# A nanobody against a DUF503 domain-containing protein

Our target is a DUF503 domain-containing protein from Sebaldella.

Target sequence: MYVSVLKLKMKLPYSESLKDKRMVKNSVRDKIERNYKALVKEIDTQDNKKVLSLGVIYASSAQTNAEQQINKILEYLERNYDYEFYETEKYIEKF

Starting nanobody, numbered sequentially rather than by an antibody scheme: QVQLQESGGGLVQPGGSLRLSCAASGTIDDDRAMGWYRQAPGKERELVASILSPDSTDYAESVEGRFTISRDNVKNTLYLQMNSLKPEDTAMYYCRDLMRASWGQGTQVTVSS

Here is the predicted structure of the unmutated complex.
């Protein structure tokens, strides 16, 4: 089994509250979980309303599929969310 | 890129109703995460209602049961039906594409006591 992880940060310049950040997070989680069958979790920046730090986790029996899925997810986010993405990291591990 | 234009604001008496509209220049399909925000003078802008998918809506506690968010994909329009309006609902109302970082100009709602 292969597990792929995508870590990224988003700048939220117009976010005025942690609730407002939570709604952007919920939008991302909904689209990724529904369209790509991956898990999405906020990491590291829970108390910063201007930064959304996310971890995306996907599992597959095929290494190529695990790698391609997180690449597709990142492309989808960059194409469809008009926010600045930075500190993007990709990992893949065999279990 | 979707451009958003709010309309339907105005002056209304307490207990009255208004329906805000948000016309989009592009497609607003069932997958587009949208919301309504408001800002009263001297206060922070707050989320009032959101629609993340056809079956996923959320409301601020202060408006739940009185306001209803909906969309019409044929007209590319997001709606906010506001019933039982109160003076504390007086604010500038903004439509937002939650997948975008920018805001529209807003439409003023004034509920006179």
């Amino acid at each position: 089994m292969y597990v792929s992880v995508l870590k990224l940060k988003m700048k939220l310049p117009y976010s005025e509250s942690l609730k407002d950040k939570r709604m952007v997070k919920n939008s991302v989680r909904d689209k990724i979980e529904r369209n790509y069958k991956a898990l999405v979790k906020e990491i590291d920046t829970q108390d910063n309303k201007k930064v959304l730090s996310l971890g995306v986790i996907y599992a597959s029996s095929a290494q190529t599929n695990a790698e391609q899925q997180i690449n597709k997810i990142l492309e989808y986010l960059e194409r469809n969310y008009d926010y600045e993405f930075y500190e993007t990291e990709k990992y893949i591990e065999k279990f | 890129q979707v451009q958003l234009q709010e309309s339907g604001g105005g002056l209304v008496q307490p207990g009255g109703s208004l329906r805000l509209s948000c016309a989009a220049s592009g497609t607003i399909d069932d997958d587009r995460a949208m919301g309504w925000y408001r800002q009263a003078p001297g206060k922070e802008r707050e989320l009032v209602a959101s629609i993340l998918s056809p079956d996923s809506t959320d409301y601020a506690e202060s408006v739940e049961g009185r306001f209803t968010i909906s969309r019409d994909n044929v007209k590319n329009t997001l709606y906010l039906q506001m019933n039982s309006l109160k003076p504390e609902d007086t604010a500038m109302y903004y439509c937002r594409d939650l997948m975008r970082a920018s805001w529209g100009q807003g439409t003023q709602v004034t509920v006179s006591s």

Every structure and binding effect we discuss is a computational prediction, not a measurement.

## The helical face

If the binder is given methionine in place of Asp31 in CDR1 and phenylalanine in place of Leu52 in CDR2, it is predicted to bind far worse. Asp31 forms a salt bridge with the target's Arg34, and Leu52 rests against the target's Asn26 and Ser27. The mutant has no reliable placement, so we cannot separate the swaps, and we keep the starting design.

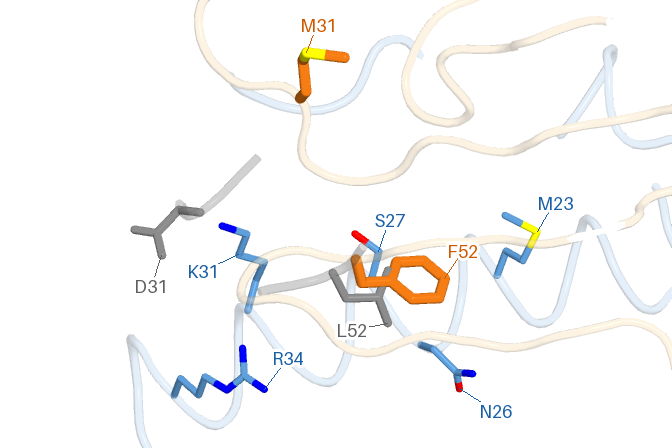
Methionine at 31 and phenylalanine at 52 near target Met23, Asn26, Ser27, Lys31 and Arg34, with old side chains gray, new ones orange and target residues blue. The close-ups each come from a single predicted structure, whose polar contacts are dashed; the text goes by what most predictions agree on, which may be fewer bonds.

Bearing phenylalanine in place of Leu98 in CDR3, the binder is predicted to bind more strongly. The backbone hydrogen bond to the target's Tyr83 survives, and the ring adds contact with the target's Met23. Flexible, sulfur-containing methionine is a good partner for an aromatic ring, which plausibly explains the gain. This becomes our working design.

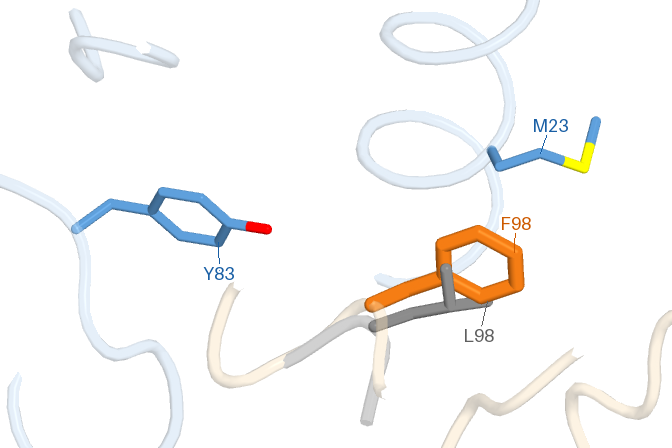
Phenylalanine in place of Leu98, with target Met23 and Tyr83.

Relative to that design, the mutant with tryptophan in place of Asp31 and tyrosine in place of CDR2's Ser53 is expected to bind worse. The new rings lie against the target's Lys31 and Arg34, respectively, but position 31 gives up its salt bridge and backbone hydrogen bond. Apparently the added surface does not repay that loss.

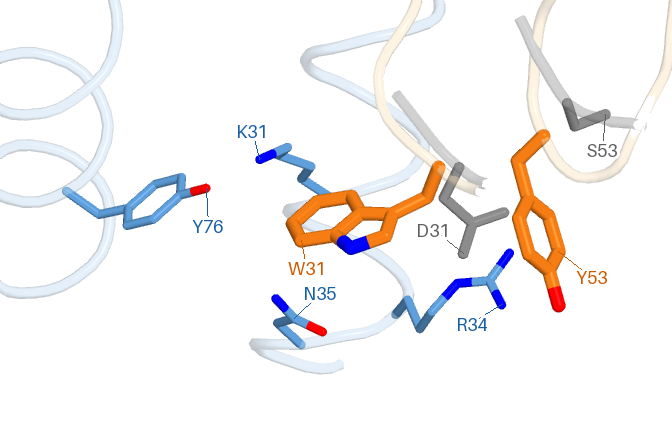
Tryptophan at 31 and tyrosine at 53 near target Lys31 and Arg34, with the old binder laid onto the new pose.

Threonine in place of CDR1's Ala33, together with glutamate in place of Leu52, is predicted to disfavor complex formation. Threonine only grazes the target. Glutamate loses the backbone hydrogen bond to the target's Lys31 and brings a negative charge close to the target's Asp30, so repulsion is a reasonable suspect.

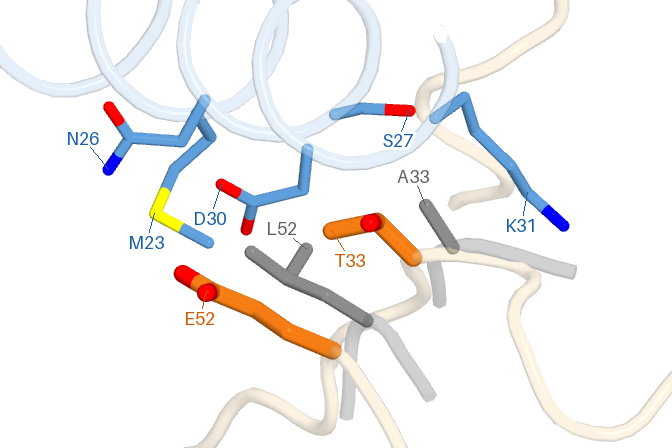
Threonine at 33 and glutamate at 52, with target Met23, Ser27, Asp30 and Lys31.

## CDR3 and the surface around Tyr83

Here isoleucine in place of Met99 sharply lowers predicted binding. Methionine lies against the target's Tyr81, and its backbone pairs with that of the target's Asp82. The mutant yields no trustworthy complex. Both side chains are hydrophobic, so shape may matter: isoleucine branches right beside the backbone, where methionine is slender.

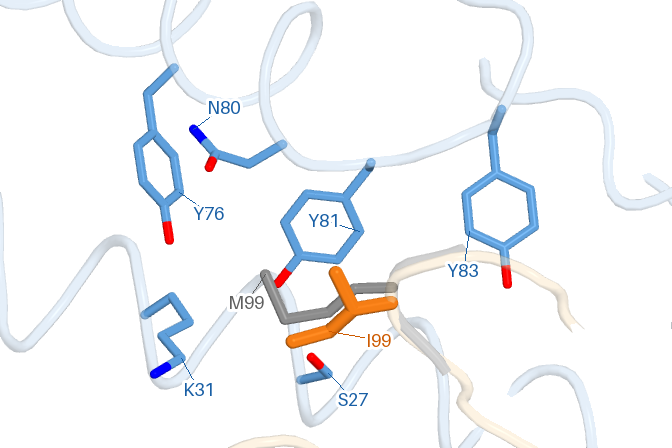
Isoleucine in place of Met99, with target Asn80, Tyr81 and Tyr83.

If we put isoleucine in place of Arg100 and tryptophan in place of Ser102, the binder is predicted to bind better. Like the arginine, isoleucine touches the target's Asp82, and it also makes a backbone hydrogen bond to the target's Tyr83. Serine has no lasting partner, whereas tryptophan meets the ring of the target's Tyr14. The binder's Phe98 now reaches the target's Val24 as well. Either swap could be responsible, and both enter the working design.

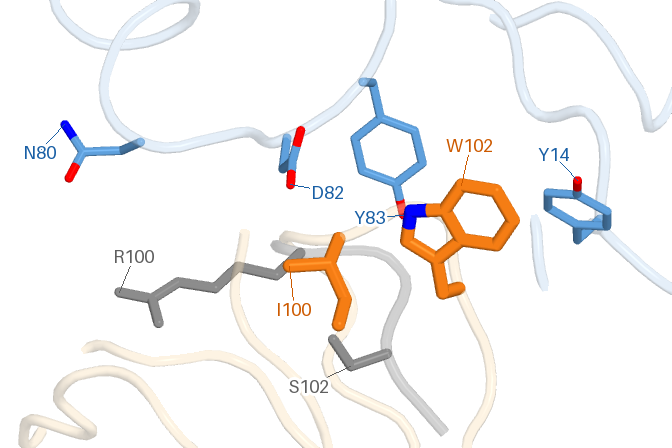
Isoleucine at 100 and tryptophan at 102, with target Tyr14, Asp82 and Tyr83.

Bearing glutamate in place of Asp31 and alanine in place of Phe98, the binder is expected to bind less strongly. Glutamate forms salt bridges with both Lys31 and Arg34 of the target. Alanine, however, loses the target's Val24, and the binder's Leu47 and Leu52 come away from the target's Met23. We might infer that an extra salt bridge cannot make up for thinner hydrophobic contact.

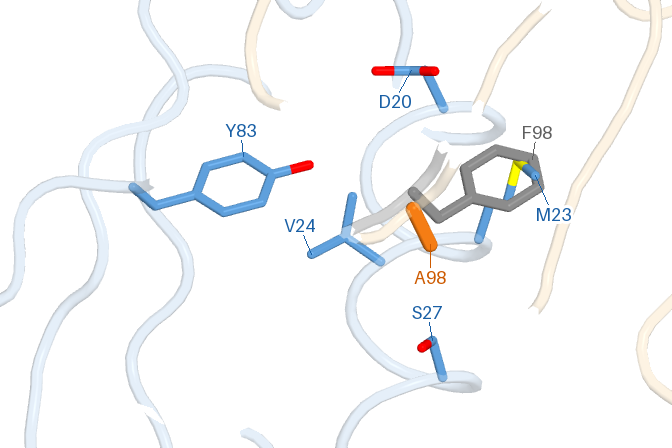
Alanine in place of Phe98, with target Met23, Val24 and Tyr83.

Against the working design, the mutant with tryptophan in place of Ala101 is predicted to bind far worse. Alanine sits against the target's Tyr83 and shares a backbone hydrogen bond with the target's Asp82. Tryptophan spreads onto the target's Pro13 and Tyr14, but that bond disappears, as does the contact between binder Phe98 and target Val24. The bulky ring seems to unseat its neighbors.

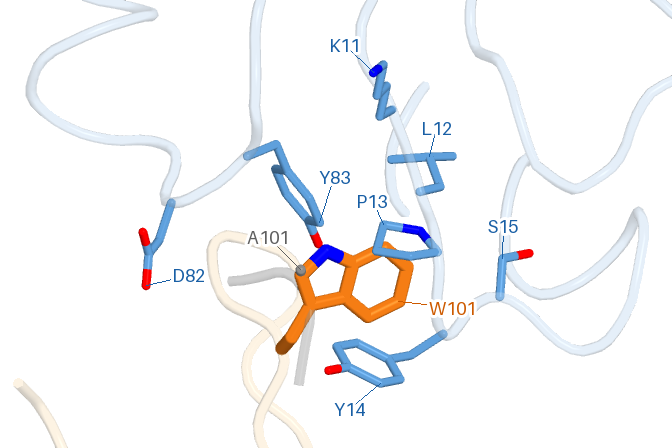
Tryptophan in place of Ala101, with target Pro13, Tyr14, Asp82 and Tyr83.

Alanine in place of Phe98, this time with lysine in place of Ile100, is expected to disfavor complex formation by a wide margin. Again the target's Val24 is left behind. Lysine might seem a natural partner for the target's Asp82, yet it forms no salt bridge and loses the contact isoleucine makes there. The bridge from binder Arg96 to target Asp20 also goes, so the damage may extend along the loop.

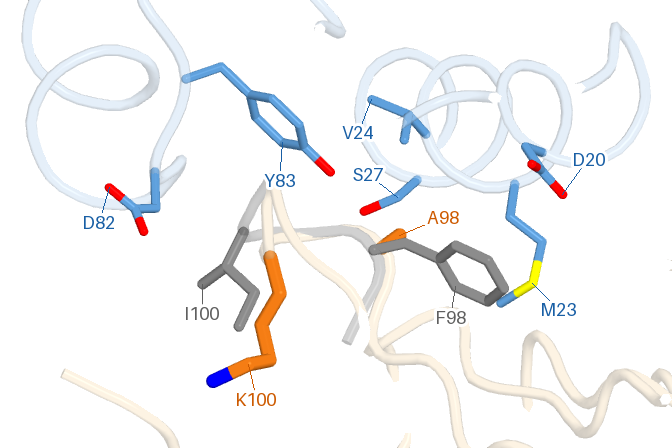
Alanine at 98 and lysine at 100, with target Asp20, Val24, Asp82 and Tyr83.

## CDR2 and the flanks of CDR3

Here tyrosine in place of Leu52 and tryptophan in place of CDR3's Asp97 greatly lower predicted binding. In the working design, Leu52 touches the target's Met23, while Asp97 only brushes the target's Tyr83. The mutant finds no convincing pose, so we have no new contacts to explain the drop.

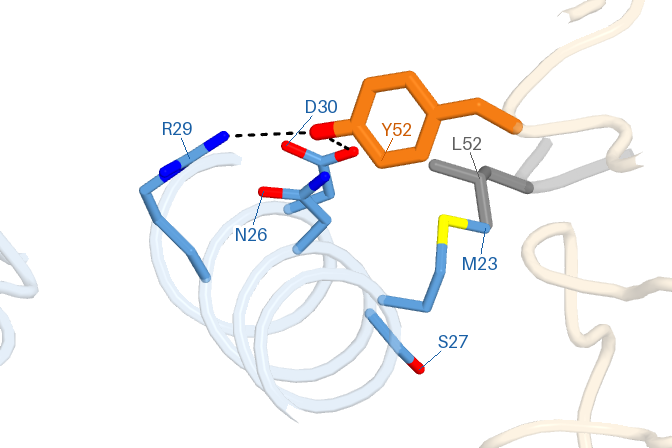
Tyrosine in place of Leu52, with target Met23, Asn26, Ser27 and Asp30.

If the binder receives lysine in place of Arg96 and glycine in place of Ala101, it is expected to bind much worse. Arginine's branched, charged tip bridges to the target's Asp20 and hydrogen-bonds to the target's Tyr83. Lysine keeps the charge but holds neither partner. Glycine, meanwhile, nearly lets go of that tyrosine and loses the backbone bond to the target's Asp82. Either loss could be costly.

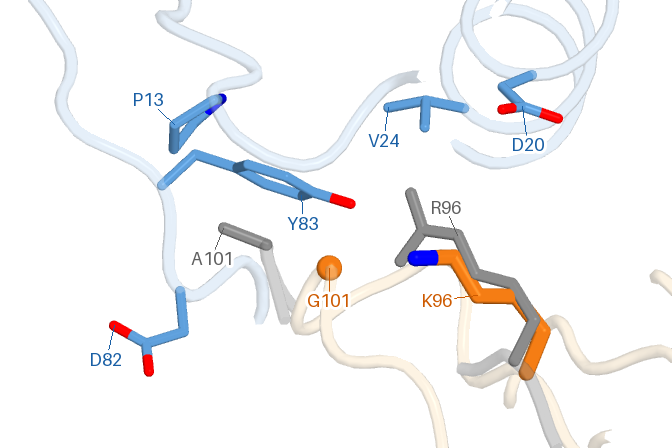
Lysine at 96 and glycine at 101, with target Asp20, Asp82 and Tyr83.

Bearing glutamate in place of Ser53 and aspartate in place of Ala101, the binder is predicted to bind far less strongly. Serine hardly meets the target; glutamate gains a salt bridge to its Arg34 but also approaches its Asp30, a like charge. Aspartate loses the backbone bond to the target's Asp82 and lodges among the target's Leu12, Pro13, Tyr14 and Tyr83. Those largely nonpolar surroundings probably suit a charge poorly.

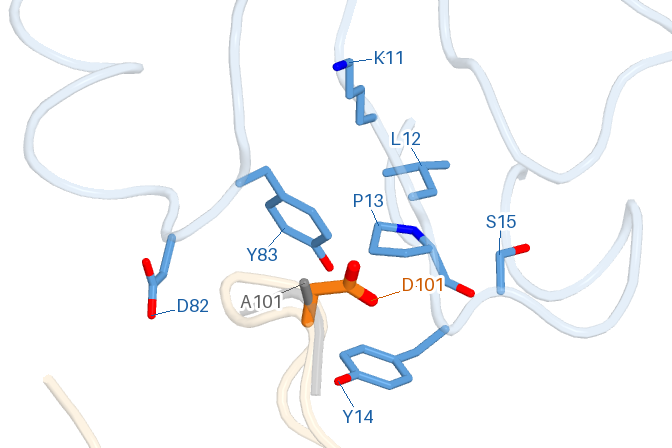
Aspartate in place of Ala101, with target Leu12, Pro13, Tyr14 and Tyr83.

Compared with the working design, tyrosine in place of Leu52, now on its own, gives weaker predicted binding. It still touches the target's Met23 but loses the backbone hydrogen bond to the target's Lys31, and the binder's Ala33 leaves the target's Ser27. The ring may be too large here. The drop is milder than when tryptophan at 97 accompanies it, suggesting that swap does harm of its own.

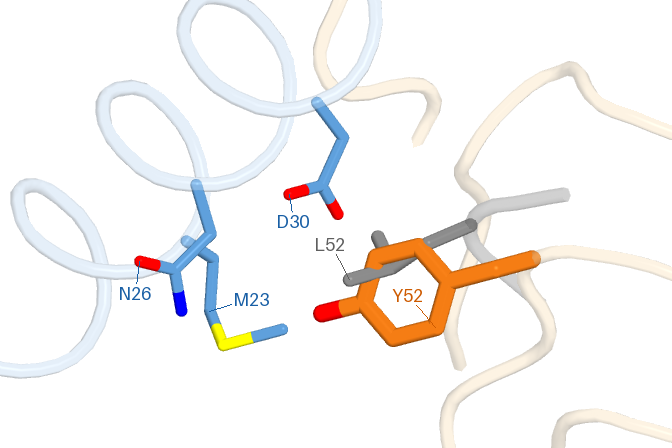
Tyrosine in place of Leu52, with target Met23, Asn26 and Asp30.

Asparagine in place of Asp97 with isoleucine in place of Phe98 is predicted to disfavor complex formation heavily. We remove a charge and the ring that spans the target's Met23 and Val24, and no dependable pose remains. Asp97 might help shape CDR3 despite its scant target contact, but this pair cannot establish that.

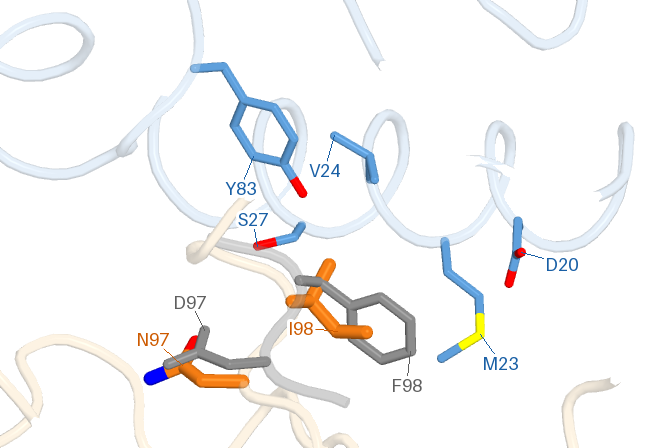
Asparagine at 97 and isoleucine at 98, with target Met23, Val24 and Tyr83.

Here isoleucine in place of Leu52 and proline in place of Ala101 raise predicted binding. Isoleucine keeps the target's Met23 and the backbone bond to its Lys31, and adds contact with its Asp30. Proline nestles against the target's Pro13, Asp82 and Tyr83. Having no amide hydrogen, it gives up alanine's backbone bond, so that bond appears dispensable. A compact ring may fill the space and stiffen the loop, though we cannot divide the credit. Both swaps join the working design.

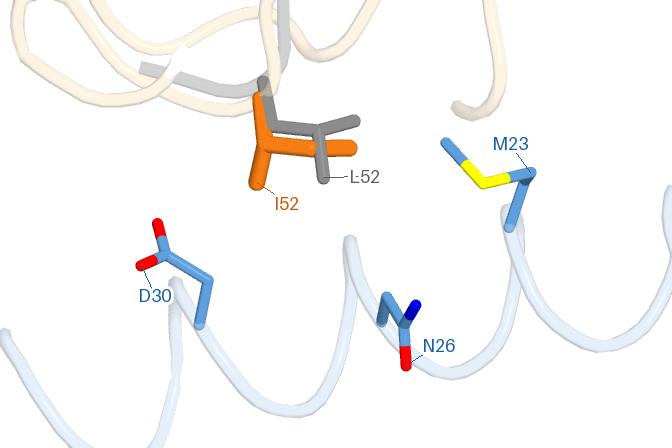
Isoleucine in place of Leu52, with target Met23, Asn26 and Asp30.

If we put glycine in place of both Ser53 and Asp55 in CDR2, the binder is expected to bind about the same. Position 53 only skims the target before and after, and position 55 has no stable partner, so there seems little to lose. We do not carry these swaps forward.

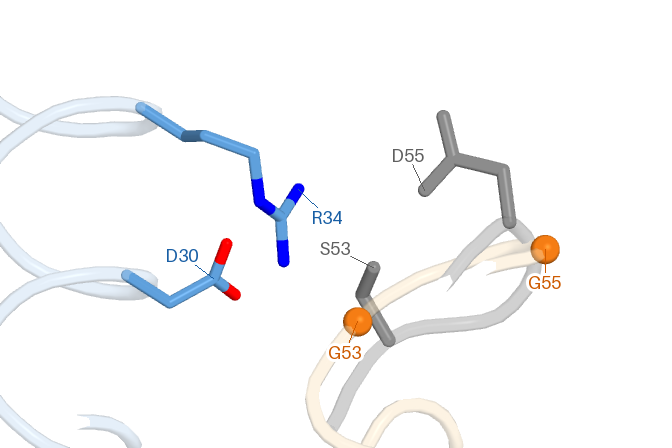
Glycines at 53 and 55, with target Asp30 and Arg34.

## What this target wants

The best design overall carries Ile52, Phe98, Ile100, Pro101 and Trp102. It has a confidently modelled interface and is predicted to bind far better than our starting point.

Final sequence: QVQLQESGGGLVQPGGSLRLSCAASGTIDDDRAMGWYRQAPGKERELVASIISPDSTDYAESVEGRFTISRDNVKNTLYLQMNSLKPEDTAMYYCRDFMIPWWGQGTQVTVSS

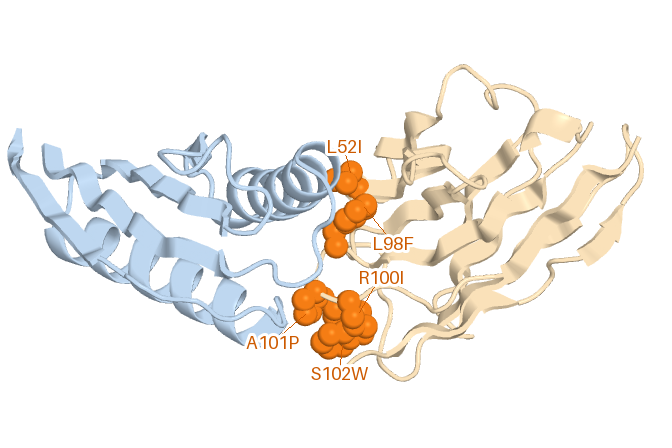
The final complex, with the target pale blue, the binder pale orange and side chains that differ from the start as orange spheres.

The predictions favor a largely hydrophobic CDR3: an aromatic ring at 98 over the target's Met23 and Val24, and unbranched methionine at 99 against the target's Asn80 and Tyr81. They also favor isoleucine at 100 paired with tryptophan at 102, which meets the target's Tyr14. Binder positions 52 and 101 appear to want modest nonpolar side chains, with isoleucine and proline the best combination tried.

Around that core, the favored designs keep Arg96 and framework Tyr37 facing the target's Asp20, Asp31 beside the target's Lys31, and Asp97 unchanged. The predictions argue against large rings at 52 or 101, acids near the target's Asp30 or at 101, and a smaller side chain at 98, though much of that evidence comes from paired swaps.